Engineer: How does a nanobody grip a surface where hydrophobic side chains and exposed loop backbone lie among charged residues? The target is the thiol reductase thioredoxin from Niallia.

Target sequence: MKLVKFYQPSCIPCQSVENYLQDKGIIYDSVNVHESPGIASEYGVLGTPVTILLNNAGIEIQRSIGYRPEELEEMITHL

Starting nanobody: QVQLQESGGGSVQAGGSLKLSCAASGRIDSNFVFGWFRQAPGQDREFVATIFKNGGTYYADSVKGRFTISRDNAKNTGYLQMNSLKPEDTAVYYCAAMLLDDDGVYVGDIYWGQGTQVTVSS

Structure prediction before any mutation:
């Protein structure tokens, strides 16, 4: 199980997601959608923040749209 | 404040089709993303599909090729056409409206409908 955080610069709720994950000590990948629009498009990420839980085969299990700490809390229980 | 009302749920045999509707009312002059989510008993709510105001769409892998999301901006209504239904599609389907600001950032709360039951028999 792996988390991927999609974000953009100057995004307040994106910083909230980052602060939440860092406070919990979660290891995650980050994708800046302005720098990697192709990766964002592949996952259907047209707005930020979006946090995606992937299984070991790279298949999406869950996604959380916006800053929603209750959803993030539930997602990290699968890691 | 936005209110969502789903309709079109029901029972169908495997291989059948259903079309869900989600009518939005209230203050609708915002940039909303319509989404469909579903929840089977004892499972987490699962993402199904989204459609943006400009018509861009994204689907979960489990429904891709079988489900089509659409919207009518004049009626502030989202739709989910569900074809080739399978027993594993059985769930309560929820419409969601998610607000984007001008910079493409999701802001505020998600607005949820009350859900509509879809049951697919083998």
């Amino acid at each position: 199980m792996k988390l991927v955080k999609f974000y953009q610069p100057s995004c307040i709720p994106c910083q909230s997601v980052e602060n939440y994950l860092q406070d919990k000590g979660i290891i995650y990948d980050s994708v800046n959608v302005h720098e990697s629009p192709g990766i964002a498009s592949e996952y259907g990420v047209l707005g930020t923040p979006v946090t995606i839980l992937l299984n070991n085969a790279g298949i999406e299990i869950q996604r959380s749209i916006g800053y929603r700490p209750e959803e993030l809390e539930e997602m990290i229980t699968h890691l | 404040q936005v209110q969502l009302q789903e309709s079109g749920g029901g029972s169908v045999q495997a291989g059948g089709s259903l079309k869900l509707s989600c009518a939005a009312s209230g203050r609708i002059d915002s940039n909303f993303v319509f989404g469909w989510f579903r929840q089977a008993p004892g499972q987490d709510r699962e993402f199904v599909a989204t459609i943006f105001k400009n018509g861009g769409t994204y689907y979960a892998d489990s429904v891709k090729g079988r489900f089509t999301i659409s919207r009518d901006n004049a009626k502030n209504t989202g739709y989910l056409q569900m074809n080739s239904l399978k027993p594993e599609d059985t769930a309560v389907y929820y419409c969601a409206a998610m607000l984007l600001d001008d910079d493409g950032v999701y802001v505020g709360d998600i607005y949820w409908g009350q859900g509509t039951q879809v049951t697919v028999s083998s």

Analyst: The structures and outcomes here are computed predictions about the interface, not measurements. Numbering runs sequentially along each chain, with no antibody scheme. Each variant is built on and compared with the current lead, initially the starting nanobody.

Engineer: If we make Y58L in CDR2, do we lose affinity?

Analyst: Yes, predicted affinity falls. Y58 rests against target Y43, G44 and R63 and hydrogen-bonds to E60 and R63. Leucine lacks both ring and hydroxyl, and the variant has no reliable pose.

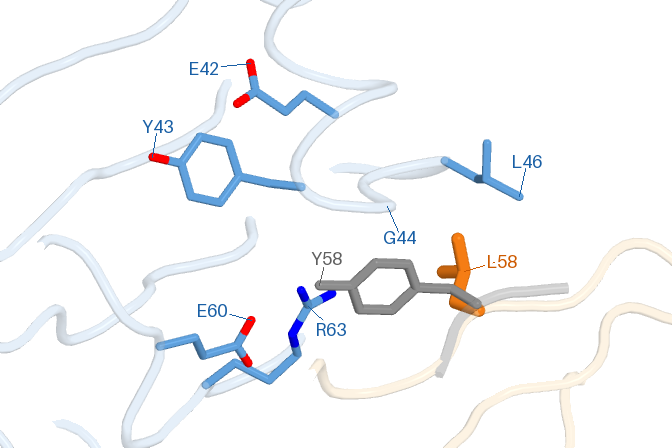
Y58L near target E60 and R63, with the old side chain gray, the new one orange and target residues blue. The close-ups each come from a single predicted structure, whose polar contacts are dashed; the text follows the consensus of the predictions, so the two can differ.

Engineer: Say whether G104A in CDR3 hurts or helps binding.

Analyst: It hurts predicted binding. G104 makes a backbone-to-backbone hydrogen bond with target T48. The alanine variant's placement is uncertain; the loop may need glycine's flexibility.

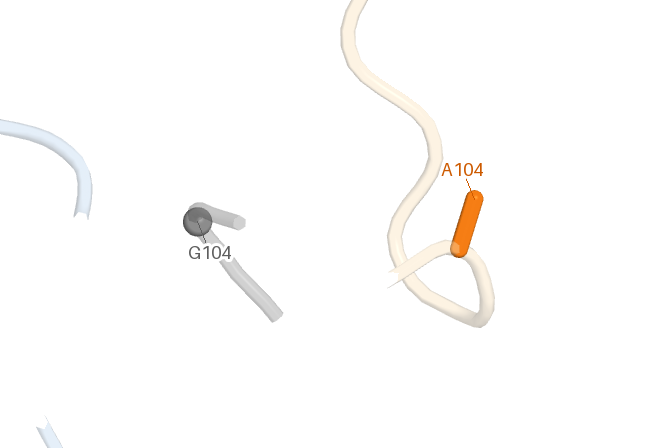
G104A laid onto the earlier pose, with no target residue close enough to draw.

Engineer: Does M98Q in CDR3 reduce affinity?

Analyst: Yes, predicted affinity drops sharply, and no clear pose emerges. M98 lies against target I65, probably a poor partner for a polar amide.

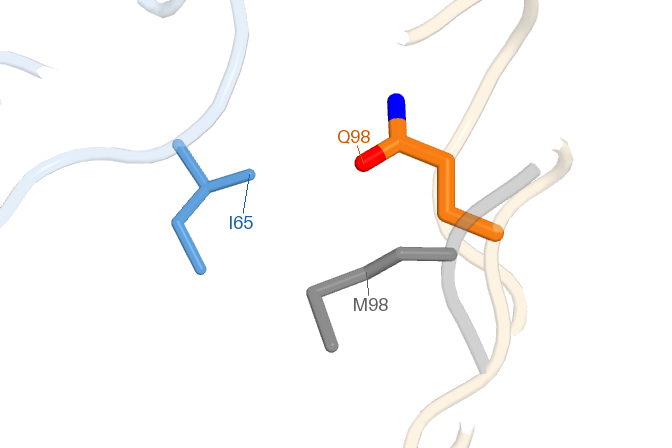
M98Q beside target I65.

Engineer: If we combine Y58V with Y106V in CDR3, do we lose affinity?

Analyst: Yes, a large loss is predicted. Y106 covers target G47, T48 and I65 and bonds to the T48 backbone. Valines probably cannot fill either tyrosine's space, but the pose is unreliable and the swaps cannot be separated.

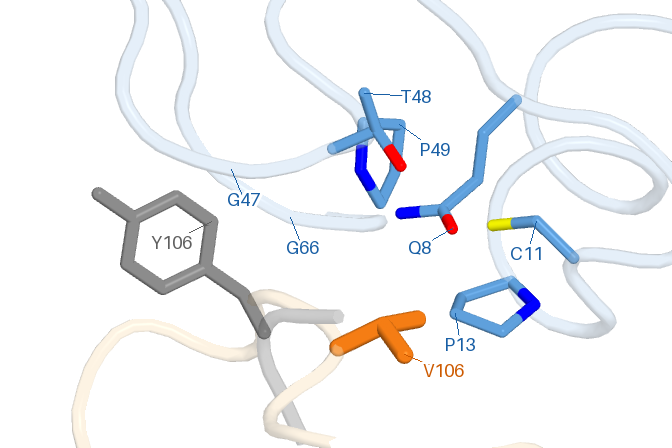
Y106V near target G47, T48 and P49.

Engineer: Does I110T in CDR3 hurt or help?

Analyst: It helps predicted binding and enters the current lead. Both side chains lean on target R68, so the contacts leave the gain unexplained. A smaller, polar residue may suit that charged neighbor.

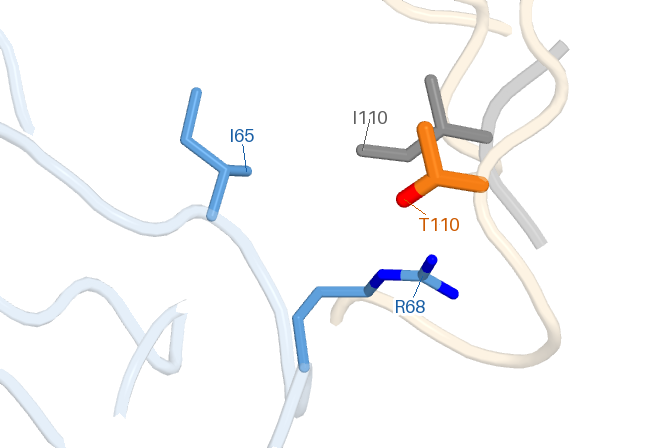
I110T with target I65 and R68.

Engineer: Does M98F reduce affinity?

Analyst: No, it raises predicted affinity and is carried forward. Like methionine, phenylalanine meets target I65, and its broad, rigid ring may cover that hydrophobic surface better.

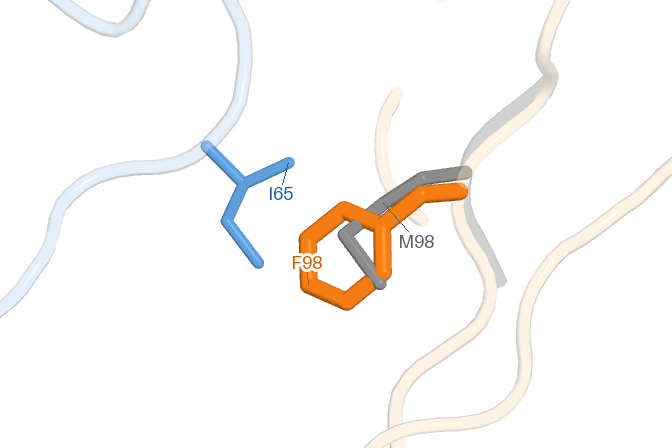
M98F beside target I65.

Engineer: If we make T50L and F52W in CDR2, do we lose affinity?

Analyst: Yes, modelled affinity falls steeply. T50 only grazes target I65, while F52 sits against target L46. Enlarging both may crowd the interface, though there is no dependable pose to show it.

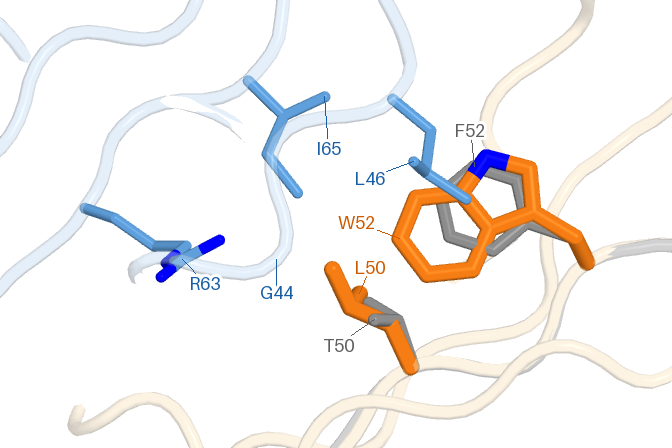
T50L and F52W laid onto the earlier pose, near target L46 and I65.

Engineer: Say whether Y106M hurts or helps.

Analyst: It hurts badly in the prediction, leaving the pose uncertain. In the current lead, Y106 spans target G47, T48, I65 and G66. Flexible methionine probably cannot replace a flat ring against those glycines.

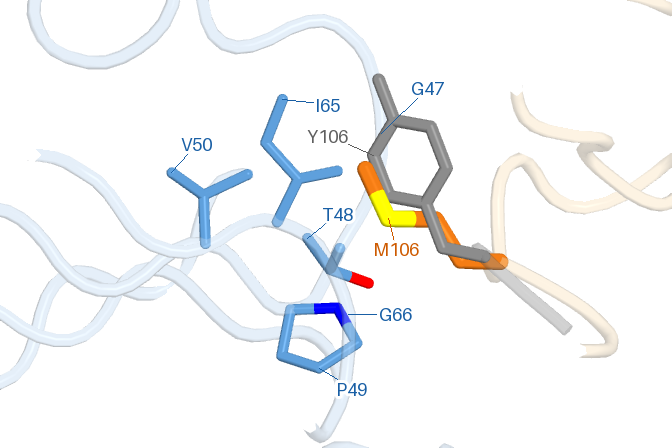
Y106M among target G47, T48, I65 and G66.

Engineer: Do L100V and D109G in CDR3 reduce affinity?

Analyst: Yes, they greatly reduce computed affinity. L100 just brushes target G47, as D109 does target R68, and neither replacement keeps a steady contact. Such marginal contacts hardly explain the loss; the loop's shape may be affected.

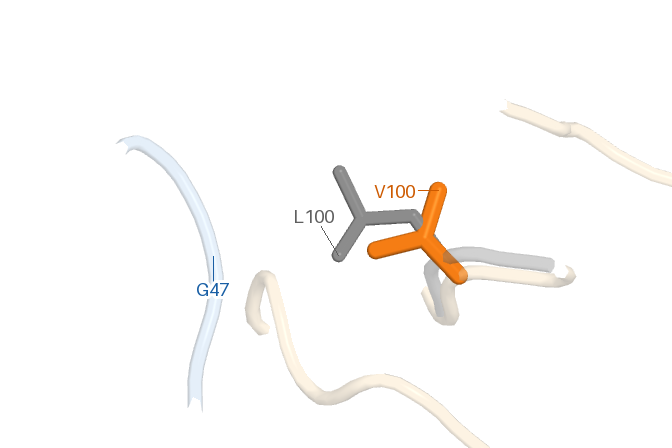
L100V beside target G47.

Engineer: If we make Y106P, do we lose affinity?

Analyst: Yes, predicted affinity falls heavily, with no trustworthy pose. Proline removes the aromatic ring and the backbone NH, which may spoil both packing and the pairing with target T48.

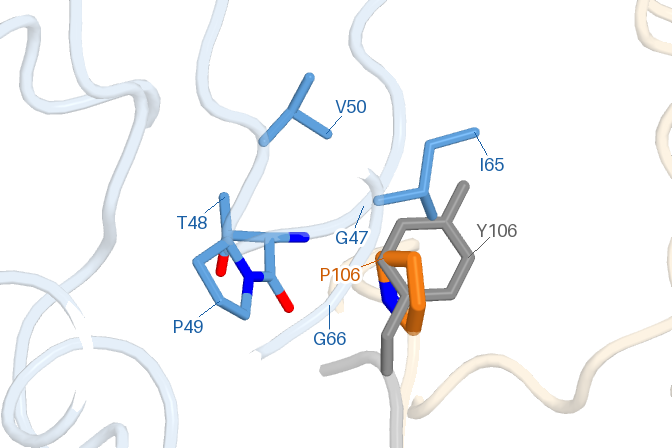
Y106P laid onto the earlier pose, near target G47, T48 and I65.

Engineer: Do F98L and D103E in CDR3 hurt or help?

Analyst: They hurt predicted binding greatly. Yet L98 still touches target I65, and E103 keeps the backbone hydrogen bond to target Q8. The contacts do not explain the loss, and neither swap can be singled out.

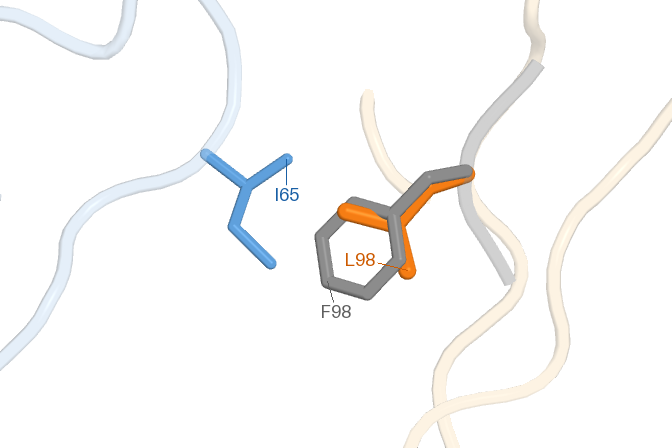
F98L beside target I65.

Engineer: Does T50L alone reduce affinity?

Analyst: No, predicted affinity rises, and the swap joins the current lead. Leucine settles against target I65, which threonine scarcely reaches. Binder R45 also gains a salt bridge to target E71, Y106 reaches target V50, and the G108 backbone bonds to target R68, although V105 leaves target Q8. This points to F52W, alone or in combination, as the problem in the earlier pair.

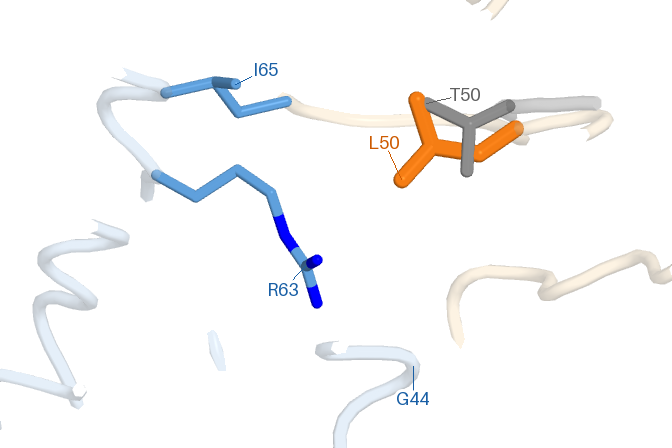
T50L with target G44, R63 and I65.

Engineer: If we make Y106F, do we lose affinity?

Analyst: Yes, computed affinity falls. Phenylalanine keeps the contacts with target G47, T48, V50 and I65, including the backbone bond, but binder R45 loses its salt bridge to target E71. The hydroxyl seems useful, though the local contacts do not show why.

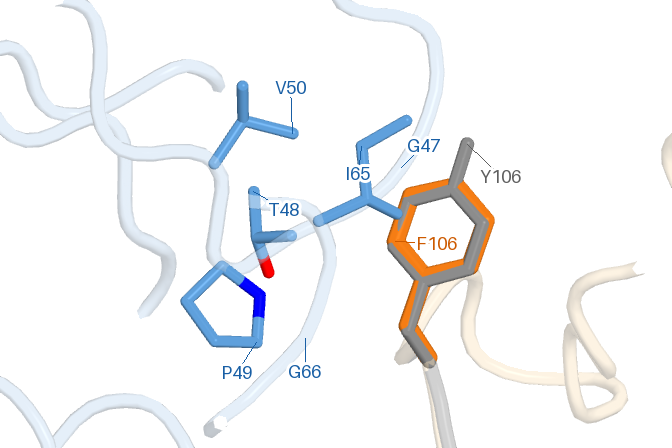
Y106F among target G47, T48, V50 and I65.

Engineer: Say whether F98K with Y106H hurts or helps.

Analyst: The pair hurts severely in the prediction, and its placement is unclear. Both original rings contact target I65, where a charged lysine and a smaller, polar histidine probably fit poorly.

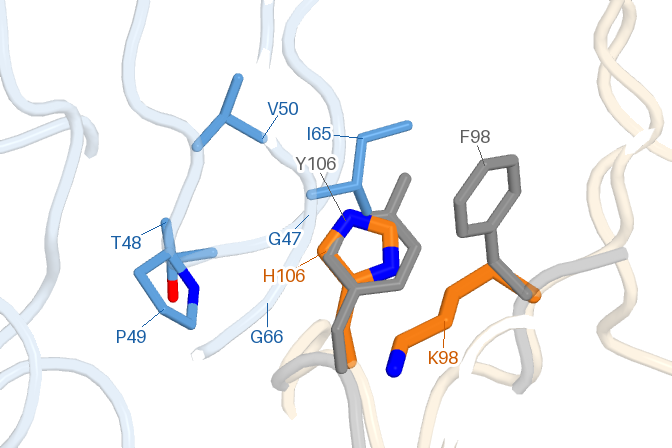
F98K and Y106H near target T48, V50 and I65.

Engineer: Do Y58A and Y106F together reduce affinity?

Analyst: Yes, predicted affinity drops sharply, without a reliable pose. In the current lead, Y58 bonds to the backbone of target E42 and lies against Y43, G44 and R63. Alanine presumably gives up much of that, and Y106F is already unfavorable alone.

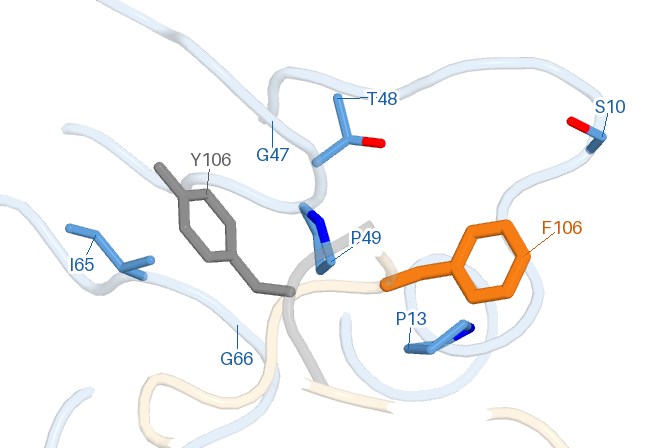
Y106F near target P13, T48 and I65.

Engineer: If we make only Y58A, do we lose affinity?

Analyst: Yes, the predicted loss is again large and the pose uncertain. In this background, removing the ring and hydroxyl facing target E42 to G44 is costly even with binder Y106 intact.

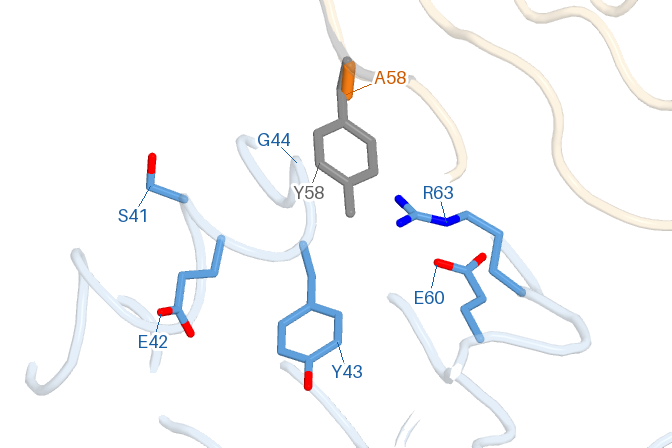
Y58A laid onto the earlier pose, near target E42, Y43, G44 and R63.

Engineer: Does F52A with Y58A hurt or help?

Analyst: It helps predicted binding, and both swaps enter the current lead. A52 only skims target L46, and A58 retains just target G44. Binder L50 now meets target L46 and V105 regains target Q8, while the R45 salt bridge to target E71 goes. F52A thus reverses the effect of Y58A, perhaps because removing both rings lets CDR2 settle differently.

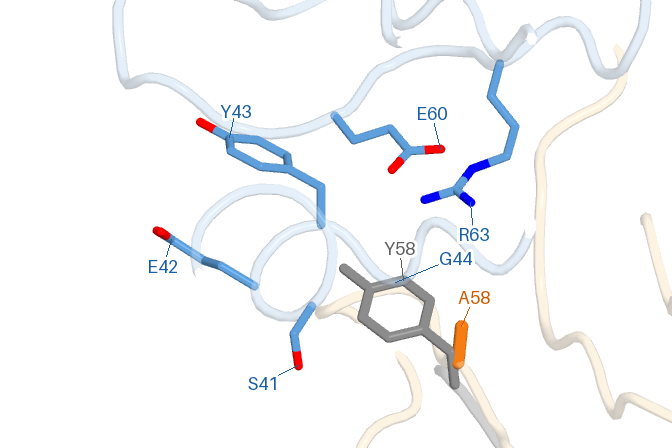
Y58A near target E42, Y43, G44 and R63.

Engineer: Does L50T with V105T in CDR3 reduce affinity?

Analyst: Yes, it reduces modelled affinity. T50 barely reaches target L46 and I65, both of which leucine covers. T105 keeps target P13 but trades packing against Q8 and C11 for a hydrogen bond to Q8. Binder G104 also gains a bond to Q8, while Y106 loses target V50. The new bonds apparently do not repay the lost packing.

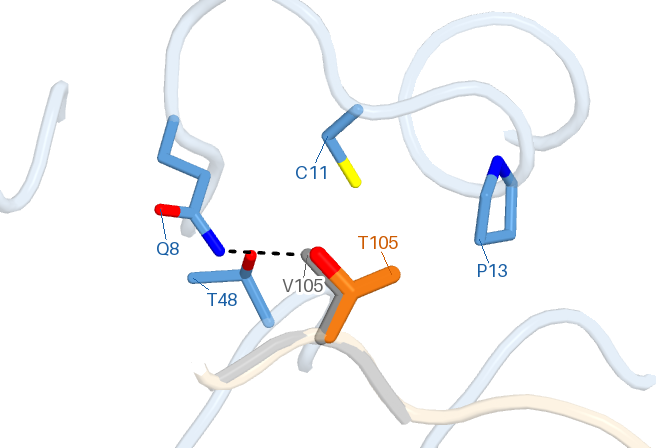
V105T with target Q8, C11, P13 and T48.

Engineer: If we make A58H and Y106Q, do we lose affinity?

Analyst: Yes, a steep fall is predicted, with no convincing pose. Histidine adds bulk beside target G44, and glutamine removes the ring spanning target G47, T48, V50, I65 and G66. Either could contribute.

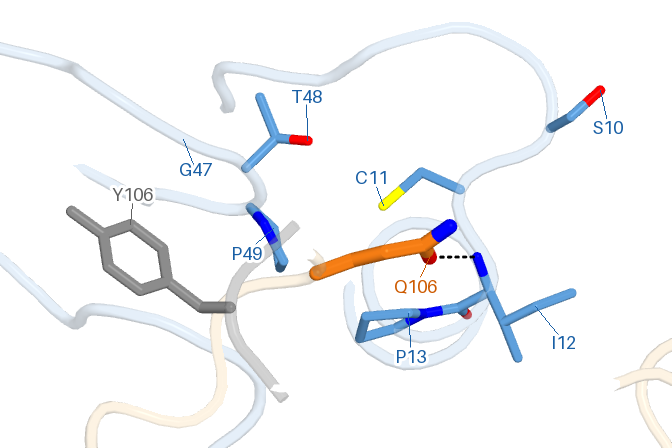
Y106Q near target P13, G47 and T48.

Engineer: Which design comes out best?

Analyst: The one carrying T50L, F52A, Y58A, M98F and I110T. It is predicted to bind far better than the start, with a confidently modelled interface.

Final sequence: QVQLQESGGGSVQAGGSLKLSCAASGRIDSNFVFGWFRQAPGQDREFVALIAKNGGTAYADSVKGRFTISRDNAKNTGYLQMNSLKPEDTAVYYCAAFLLDDDGVYVGDTYWGQGTQVTVSS

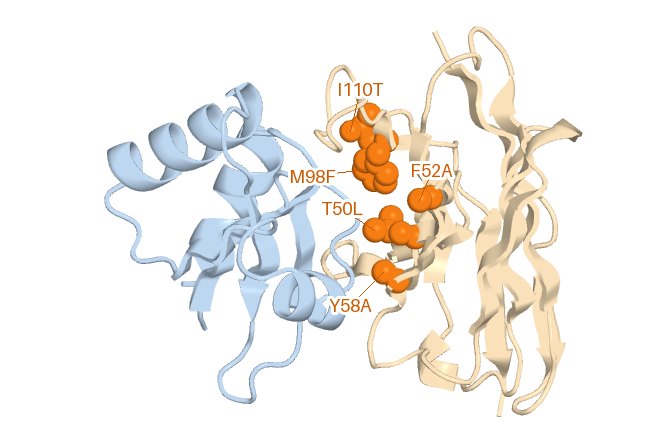
The final complex, with the target pale blue, the binder pale orange and changed side chains as orange spheres.

Engineer: What does this target want from a binder?

Analyst: The predictions favor hydrophobic cover for target I65, supplied by binder L50, F98 and Y106, with L50 also reaching target L46. They favor glycine at binder position 104 and tyrosine at 106, both paired with the backbone of target T48, and V105 between them against target Q8, C11 and P13. Small, polar T110 suits target R68, to which it hydrogen-bonds in the final design. From the framework, F47 rests on target R63, and D44 bonds to target Q62 and H78.

They disfavor replacing binder Y106 or G104, putting polar residues at 98, and pairing L50 with tryptophan at 52. Alanine at 58 is favored with alanine at 52 but not with phenylalanine there, so those positions are best judged together.